Biochemist: The target is the quinol monooxygenase YgiN from Bacteroidota: MPINLTVVFKSKPEHIEDVRAMLLNLVEKSREEKACLQYDLHHGTKNPEIFIFHEIWESQEGLDLHDQQPYIKKLVAEIPALIQEPAAIYHTELLNL

The starting antibody Fv, numbered sequentially along each chain, is: VH: EVQLVQSGAEVKKPGESLKISCKGSGYDFNGYAIGWVRQMPGKGLEWMGIIWPVSSFTRYSPSFQGQVTISADKSISTAYLQWSSLKASDTAMYYCARYSVEWLRPGGIDYWGQGTLVTVSS VL: QSVLTQPPSVSGAPGQRVTISCTGSSSNIGDGNRVHWYQQLPGTAPKLLIYGNNKRPSGVPDRFSGSKSGTSASLAITGLQSEDEADYYCQSWDDSLRGTVFGGGTKLTVL

Computed backbone of the complex, before any changes:
Amino acid sequence: MPINLTVVFKSKPEHIEDVRAMLLNLVEKSREEKACLQYDLHHGTKNPEIFIFHEIWESQEGLDLHDQQPYIKKLVAEIPALIQEPAAIYHTELLNL
Amino acid sequence: EVQLVQSGAEVKKPGESLKISCKGSGYDFNGYAIGWVRQMPGKGLEWMGIIWPVSSFTRYSPSFQGQVTISADKSISTAYLQWSSLKASDTAMYYCARYSVEWLRPGGIDYWGQGTLVTVSS
Amino acid sequence: QSVLTQPPSVSGAPGQRVTISCTGSSSNIGDGNRVHWYQQLPGTAPKLLIYGNNKRPSGVPDRFSGSKSGTSASLAITGLQSEDEADYYCQSWDDSLRGTVFGGGTKLTVL
């Protein structure tokens, strides 16, 4: 069963460019995974501290493998110092086509 | 080795203030979230809230929002749980807890403090 | 009122297998959030027993195992021993609450 996520990061103001670079690398690496069906990053135009992912994963197993990737573990260790609060995660379903 | 060492048992009266501590050692304190868990006598585990010491970001259970203050002093690797005015119903064991690091959400609690018994009676 | 539901007690004879259920909802276990289990021996702090649904920390015997399906999880203990007599708690993260949720706990009695 596909898993749809919307994830919101709120960067510290002084770290916006560091977070941007880090999250763009995450997009590149995540899209290489077979189970990744969608991985789009949006940046807030009126709120430049805000970064939003829209993700679709093929299965829970695929998402679990993603969580074990070395680049994810590196990100998990480094990103808490750069953001104002923990990422907000929303599990969603598409209501329209 | 990772340790969470809590301050000693407390005997207090209703209306008194209290601040109990949890000192982390053997790891990078700033890299991990710290939670507080209440266990009333003969009862189960109740999540009170969590703090990320690196940012001081804090989230409370709705049941404890406004009832306690969670804080940390990262310079001495210590988290705190604090009451401005204790009630008899605050009599319980209080544990601090270190969350493992996982992507996007706190992981399991991989280390627990030894507990601080708080007794509030007239 | 615990967010996750566990049976209040289970029992088994030495050498037997017991299971402890943990039932959640679509906002926690059913949201793909992982389930962790803690053992609390009488008079002691809880200790991590199972993490990430089915993984054992170093020092936990392989007779303890965990699983998760849908909105529920299960802890299995095989080769039951008298020292397994304890309270067992499941735990997950709840995306609606944006916080930790525990089960009410299960007292395991070894007959």

Structural biologist: All the structures and effects we discuss are computed predictions of the interface, not measurements.

Biochemist: With H: and L: marking the antibody's heavy and light chains, and target residues unprefixed, what does H:E102Y do?

Structural biologist: Predicted affinity falls sharply. This CDR-H3 glutamate only grazes V76, and the mutant cannot be placed reliably, so contacts don't explain the loss. The starting design remains the baseline until a substitution improves on it.

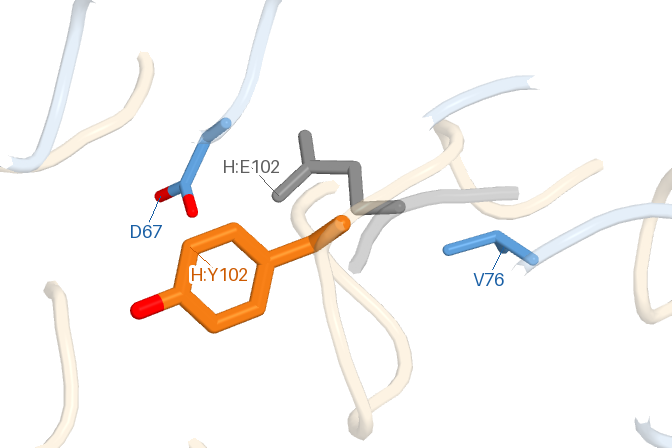
H:E102Y near D67 and V76, with the old side chain gray, the new one orange and target residues blue. Here and below, any dashes link polar atoms that lie close in one sampled model; a bond that most other predictions lack is treated as absent in the text.

Biochemist: What about H:V54I, in CDR-H2?

Structural biologist: Predicted affinity is essentially unchanged. Isoleucine rests against P80 and A81 just as valine does, so its extra carbon seems to add nothing. Valine stays.

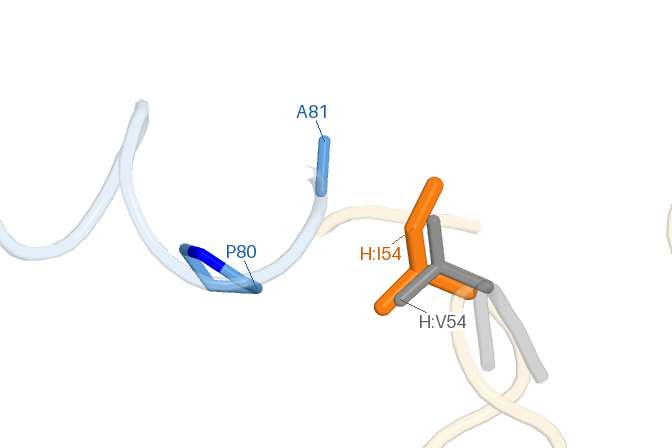
H:V54I with target P80 and A81.

Biochemist: And H:R105K, in CDR-H3?

Structural biologist: That mutant is predicted to bind far more weakly. Arginine lies against I89 and hydrogen-bonds to H91, whereas lysine yields no dependable pose. Positive charge alone appears insufficient.

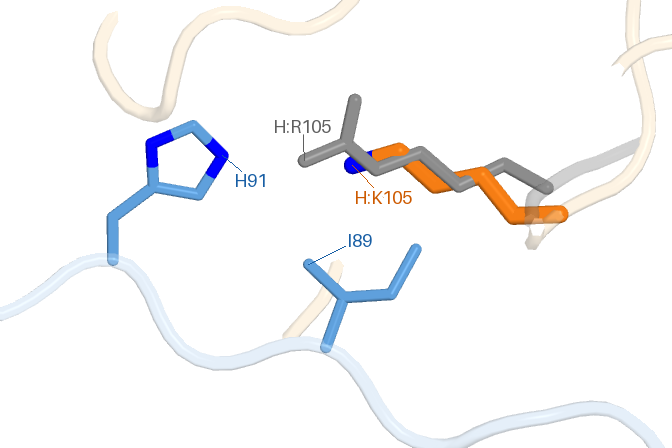
H:R105K with target I89 and H91.

Biochemist: What does a small polar residue do there, H:R105S?

Structural biologist: Predicted affinity again falls steeply. Serine is probably too short to reach I89 and H91 as arginine does, though its placement is uncertain.

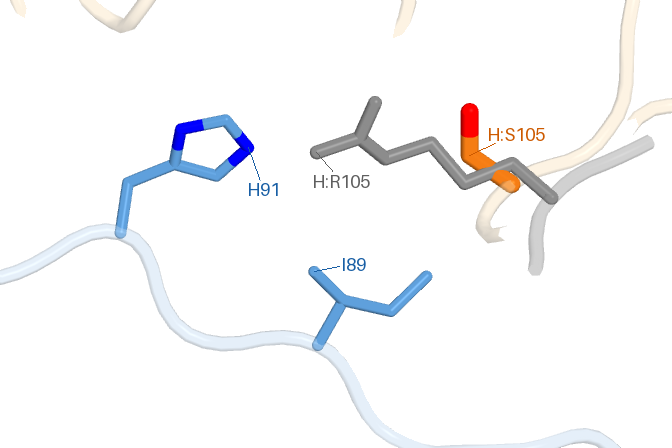
H:R105S beside target I89 and H91.

Biochemist: How does H:W52I fare in CDR-H2?

Structural biologist: It is predicted to bind more weakly. Tryptophan leans on P86, and aromatic faces often pair well with proline rings. Isoleucine lacks such a face, which may matter, but its own contacts are unresolved.

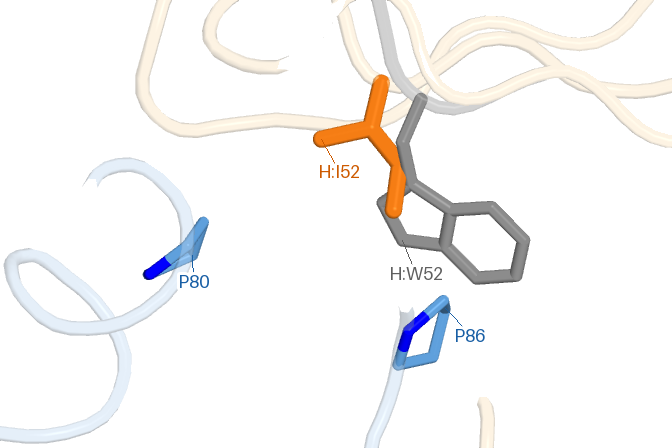
H:W52I with target P80 and P86.

Biochemist: What happens with H:R105W?

Structural biologist: There is a large fall in predicted affinity, with no clear binding arrangement. A rigid ring may be unable to combine arginine's packing at I89 with its hydrogen bond to H91.

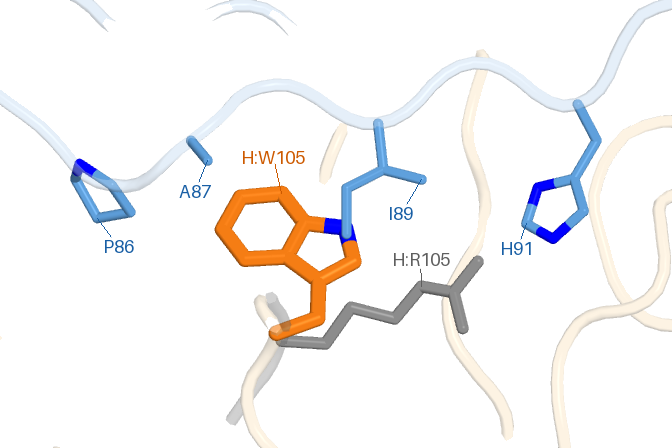
H:R105W among target P86, A87, I89 and H91.

Biochemist: And its neighbour, with H:L104F?

Structural biologist: Predicted affinity falls. Leucine sits against V7 and I89 on the target's strands. Phenylalanine is also hydrophobic, so shape or bulk may be the problem, but the model is too uncertain to show a clash.

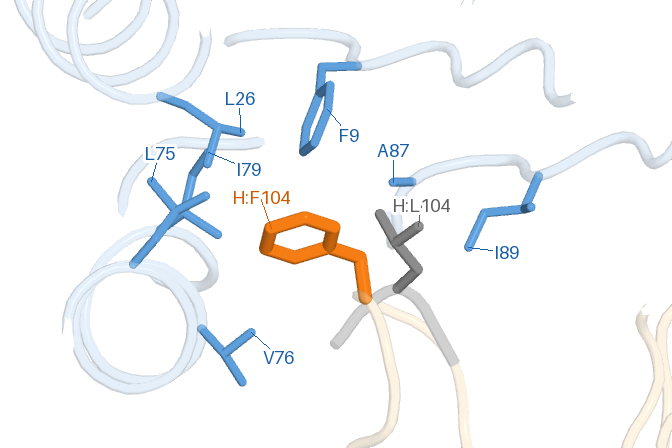
H:L104F with target residues including F9, L26, I79 and I89.

Biochemist: What about H:L104G?

Structural biologist: The mutant is predicted to bind much more weakly, and its pose is unsettled. Glycine has no side chain to cover V7 and I89, and may also loosen the loop.

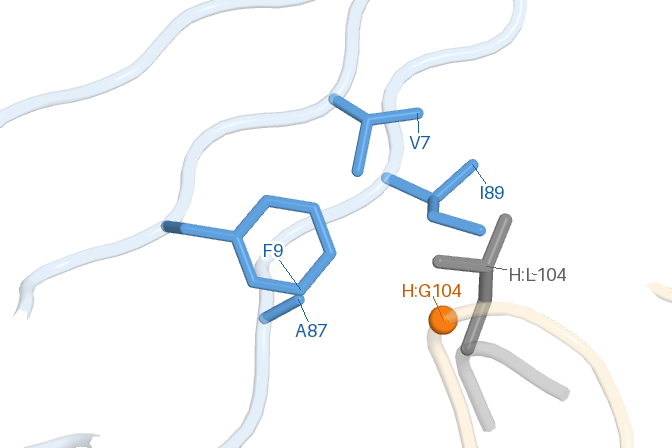
H:L104G with target V7, F9, A87 and I89.

Biochemist: How does H:R105V compare with the baseline?

Structural biologist: Predicted affinity falls, though less than with lysine, serine or tryptophan. Valine's side chain cannot hydrogen-bond to H91. Without a trustworthy pose, the milder loss goes unexplained.

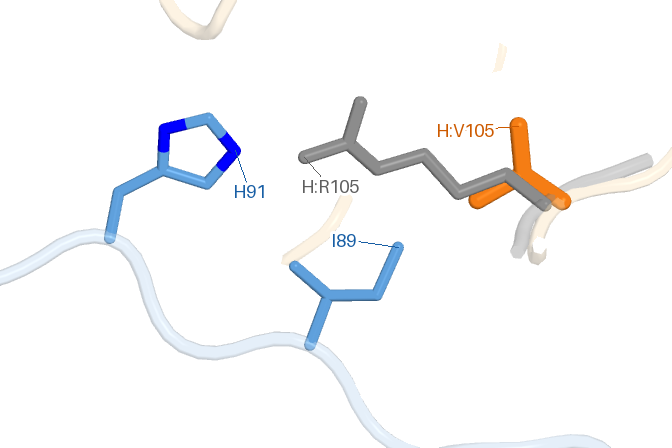
H:R105V near target I89 and H91.

Biochemist: What does L:R98N do in CDR-L3?

Structural biologist: Predicted affinity rises greatly, and this mutant becomes the baseline. Arginine only brushes E85, P86, A87 and A88, and asparagine makes no persistent contact. Meanwhile, H91 trades a hydrogen bond with the L:D31 backbone for one with L:D95. The benefit may be indirect, with the shorter side chain letting the light-chain loops settle differently.

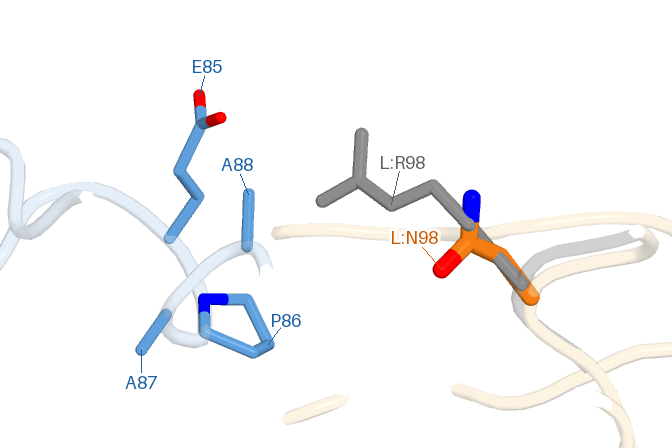
L:R98N with target E85, P86, A87 and A88.

Biochemist: On that background, what about H:W103Y?

Structural biologist: It is predicted to bind far more weakly. This CDR-H3 tryptophan nestles among F9, L26, D67, I72, L75 and V76. Tyrosine gains a hydrogen bond to Y39 and touches H66, but gives up F9 and L26. H:L104 also loses its contact with F9, and L:D95 its bond to H91. The new polar contact apparently cannot repay the lost hydrophobic packing.

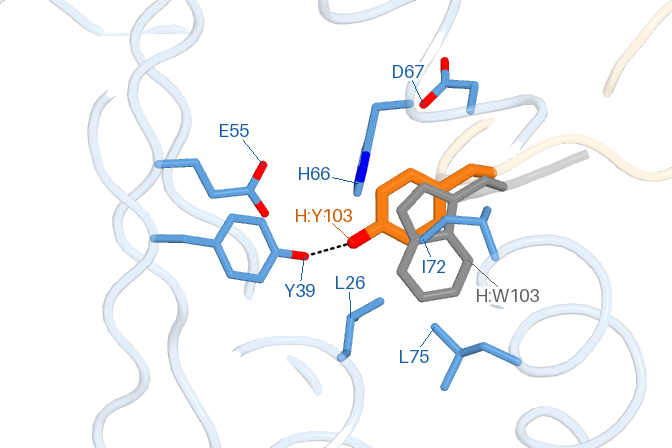
H:W103Y with target residues including L26, Y39, H66 and I72.

Biochemist: And H:V101E, in the same loop?

Structural biologist: Predicted affinity falls a long way. Valine meets the target's V76, a nonpolar pairing. Burying a charge there would probably be costly, although the mutant has no reliable pose to confirm that.

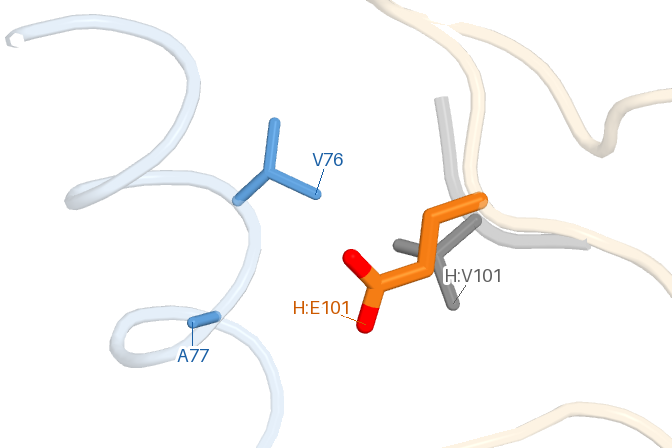
H:V101E laid onto the baseline pose, with target V76 and A77.

Biochemist: What comes of H:L104V?

Structural biologist: This one is predicted to bind more weakly. In the current baseline, leucine touches V7, F9 and I89, and valine exchanges F9 for A87. The antibody also shifts: H:W52 moves from P86 to P80, and H:F57 takes over P80 and A81 from H:V54. Taken with phenylalanine and glycine, this suggests that leucine's size and shape suit the site.

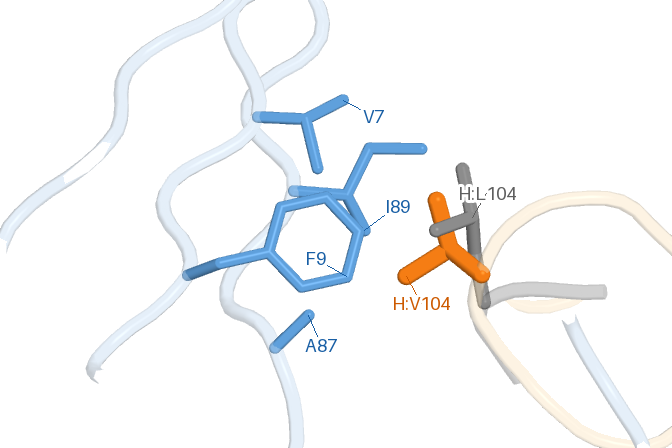
H:L104V with target V7, F9, A87 and I89.

Biochemist: How about H:S55E, in CDR-H2?

Structural biologist: Predicted affinity falls heavily. Serine only skims I83 and Q84, and the glutamate mutant cannot be positioned with confidence. Added size or charge could be responsible, but the contacts don't say.

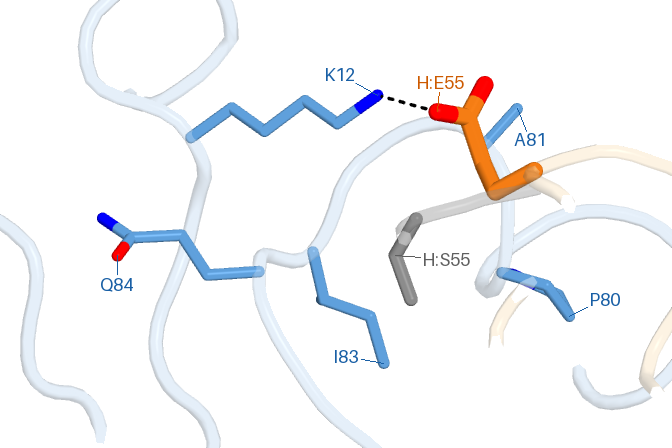
H:S55E with target K12, P80, A81, I83 and Q84.

Biochemist: And H:G31E, in CDR-H1?

Structural biologist: The mutant is predicted to bind more tightly, so this substitution joins L:R98N in the baseline. Glycine has no lasting contact, while glutamate lies against K73 and forms a salt bridge with it, a plausible source of the gain. The pose shifts too: H:W52 leaves P86 for A77 and P80, and H:V54 leaves P80 and A81 for A77.

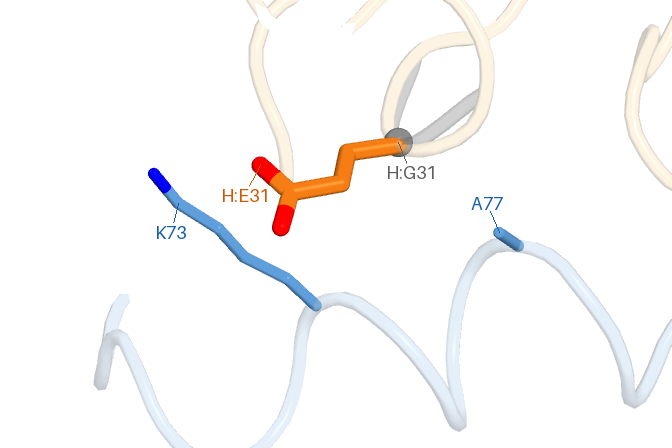
H:G31E with target K73 and A77, the previous antibody laid onto the new pose.

Biochemist: From there, what does H:W52Y do?

Structural biologist: Predicted affinity rises, and tyrosine is carried forward. Both rings contact A77 and P80, so no new partner accounts for the difference. The smaller aromatic may simply fit this helical surface more comfortably.

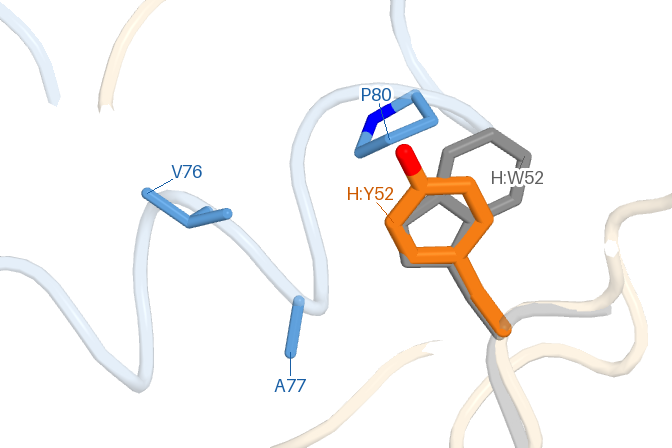
H:W52Y with target V76, A77 and P80.

Biochemist: What is the effect of H:W103K?

Structural biologist: It is predicted to bind much more weakly. Tryptophan now contacts F9, L26, D67, L75, V76 and I79, and its backbone hydrogen-bonds to that of D67. Lysine instead touches H66 and I72, hydrogen-bonds to Y39 and H66, and forms a salt bridge with E55. The H:V101 backbone gains a bond to Q68, but H:E31 loses its salt bridge, H:R59 loses P86 and H:L104 loses F9. As with tyrosine, polar gains seem a poor exchange for filling this hydrophobic site.

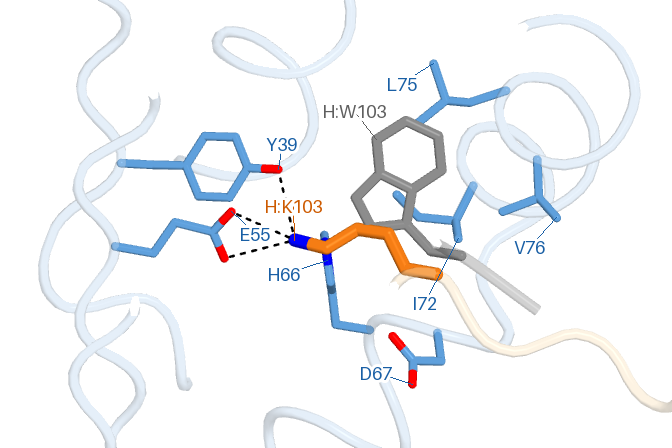
H:W103K with target residues including Y39, E55, H66 and I72.

Biochemist: And H:E31Q?

Structural biologist: Predicted affinity falls sharply. Glutamine gives up both the packing and the salt bridge at K73, and scarcely reaches A77. Elsewhere, I72 contacts H:W103 instead of H:V101, H:R59 leaves P86, and H:E102 is no longer close to the like-charged D67. Since glutamine is nearly glutamate's size, the negative charge is probably what matters.

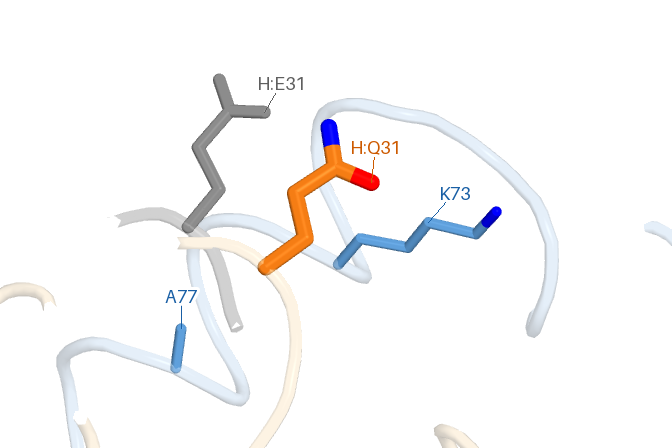
H:E31Q with target K73 and A77.

Biochemist: Which design ranks highest overall?

Structural biologist: The one carrying L:R98N, H:G31E and H:W52Y, which has a confidently modelled interface and is predicted to bind far more tightly than the start: VH: EVQLVQSGAEVKKPGESLKISCKGSGYDFNEYAIGWVRQMPGKGLEWMGIIYPVSSFTRYSPSFQGQVTISADKSISTAYLQWSSLKASDTAMYYCARYSVEWLRPGGIDYWGQGTLVTVSS VL: QSVLTQPPSVSGAPGQRVTISCTGSSSNIGDGNRVHWYQQLPGTAPKLLIYGNNKRPSGVPDRFSGSKSGTSASLAITGLQSEDEADYYCQSWDDSLNGTVFGGGTKLTVL

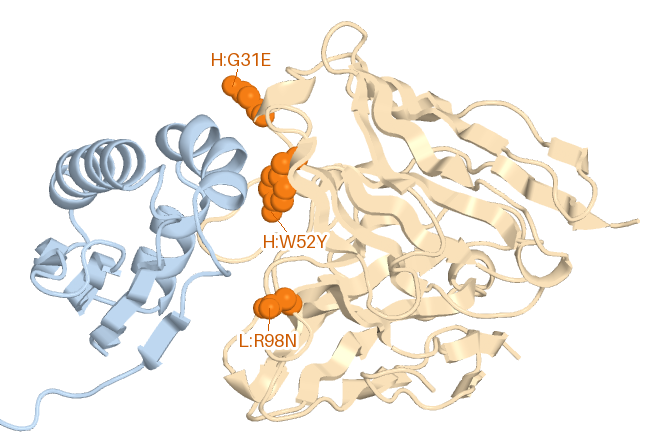
The final complex, with the target pale blue, the antibody pale orange and side chains that differ from the start as orange spheres.

Biochemist: So what does this target want from a binder?

Structural biologist: The predictions favor a hydrophobic core from CDR-H3: tryptophan at H:103 against F9, L26 and the helical L75, V76 and I79; leucine at H:104 over V7, F9 and I89; and nonpolar valine at H:101 beside V76. At H:105 they favor arginine, which in the final model lies along I89 and hydrogen-bonds to the A87 backbone.

Around that core, they favor a negative charge at H:31 facing K73, tyrosine at H:52 against A77 and P80, and asparagine over arginine at L:98, which ends up touching P86. L:R34 forms salt bridges with D64 and D67, and L:K55 with D64, though no mutant tests them. H:54 accepts valine or isoleucine in the starting pose.

The predictions argue against glutamate at H:55 or H:101, tyrosine at H:102, resizing H:L104, replacing H:R105 even with lysine, and trading the packing of H:W103 for polar contacts.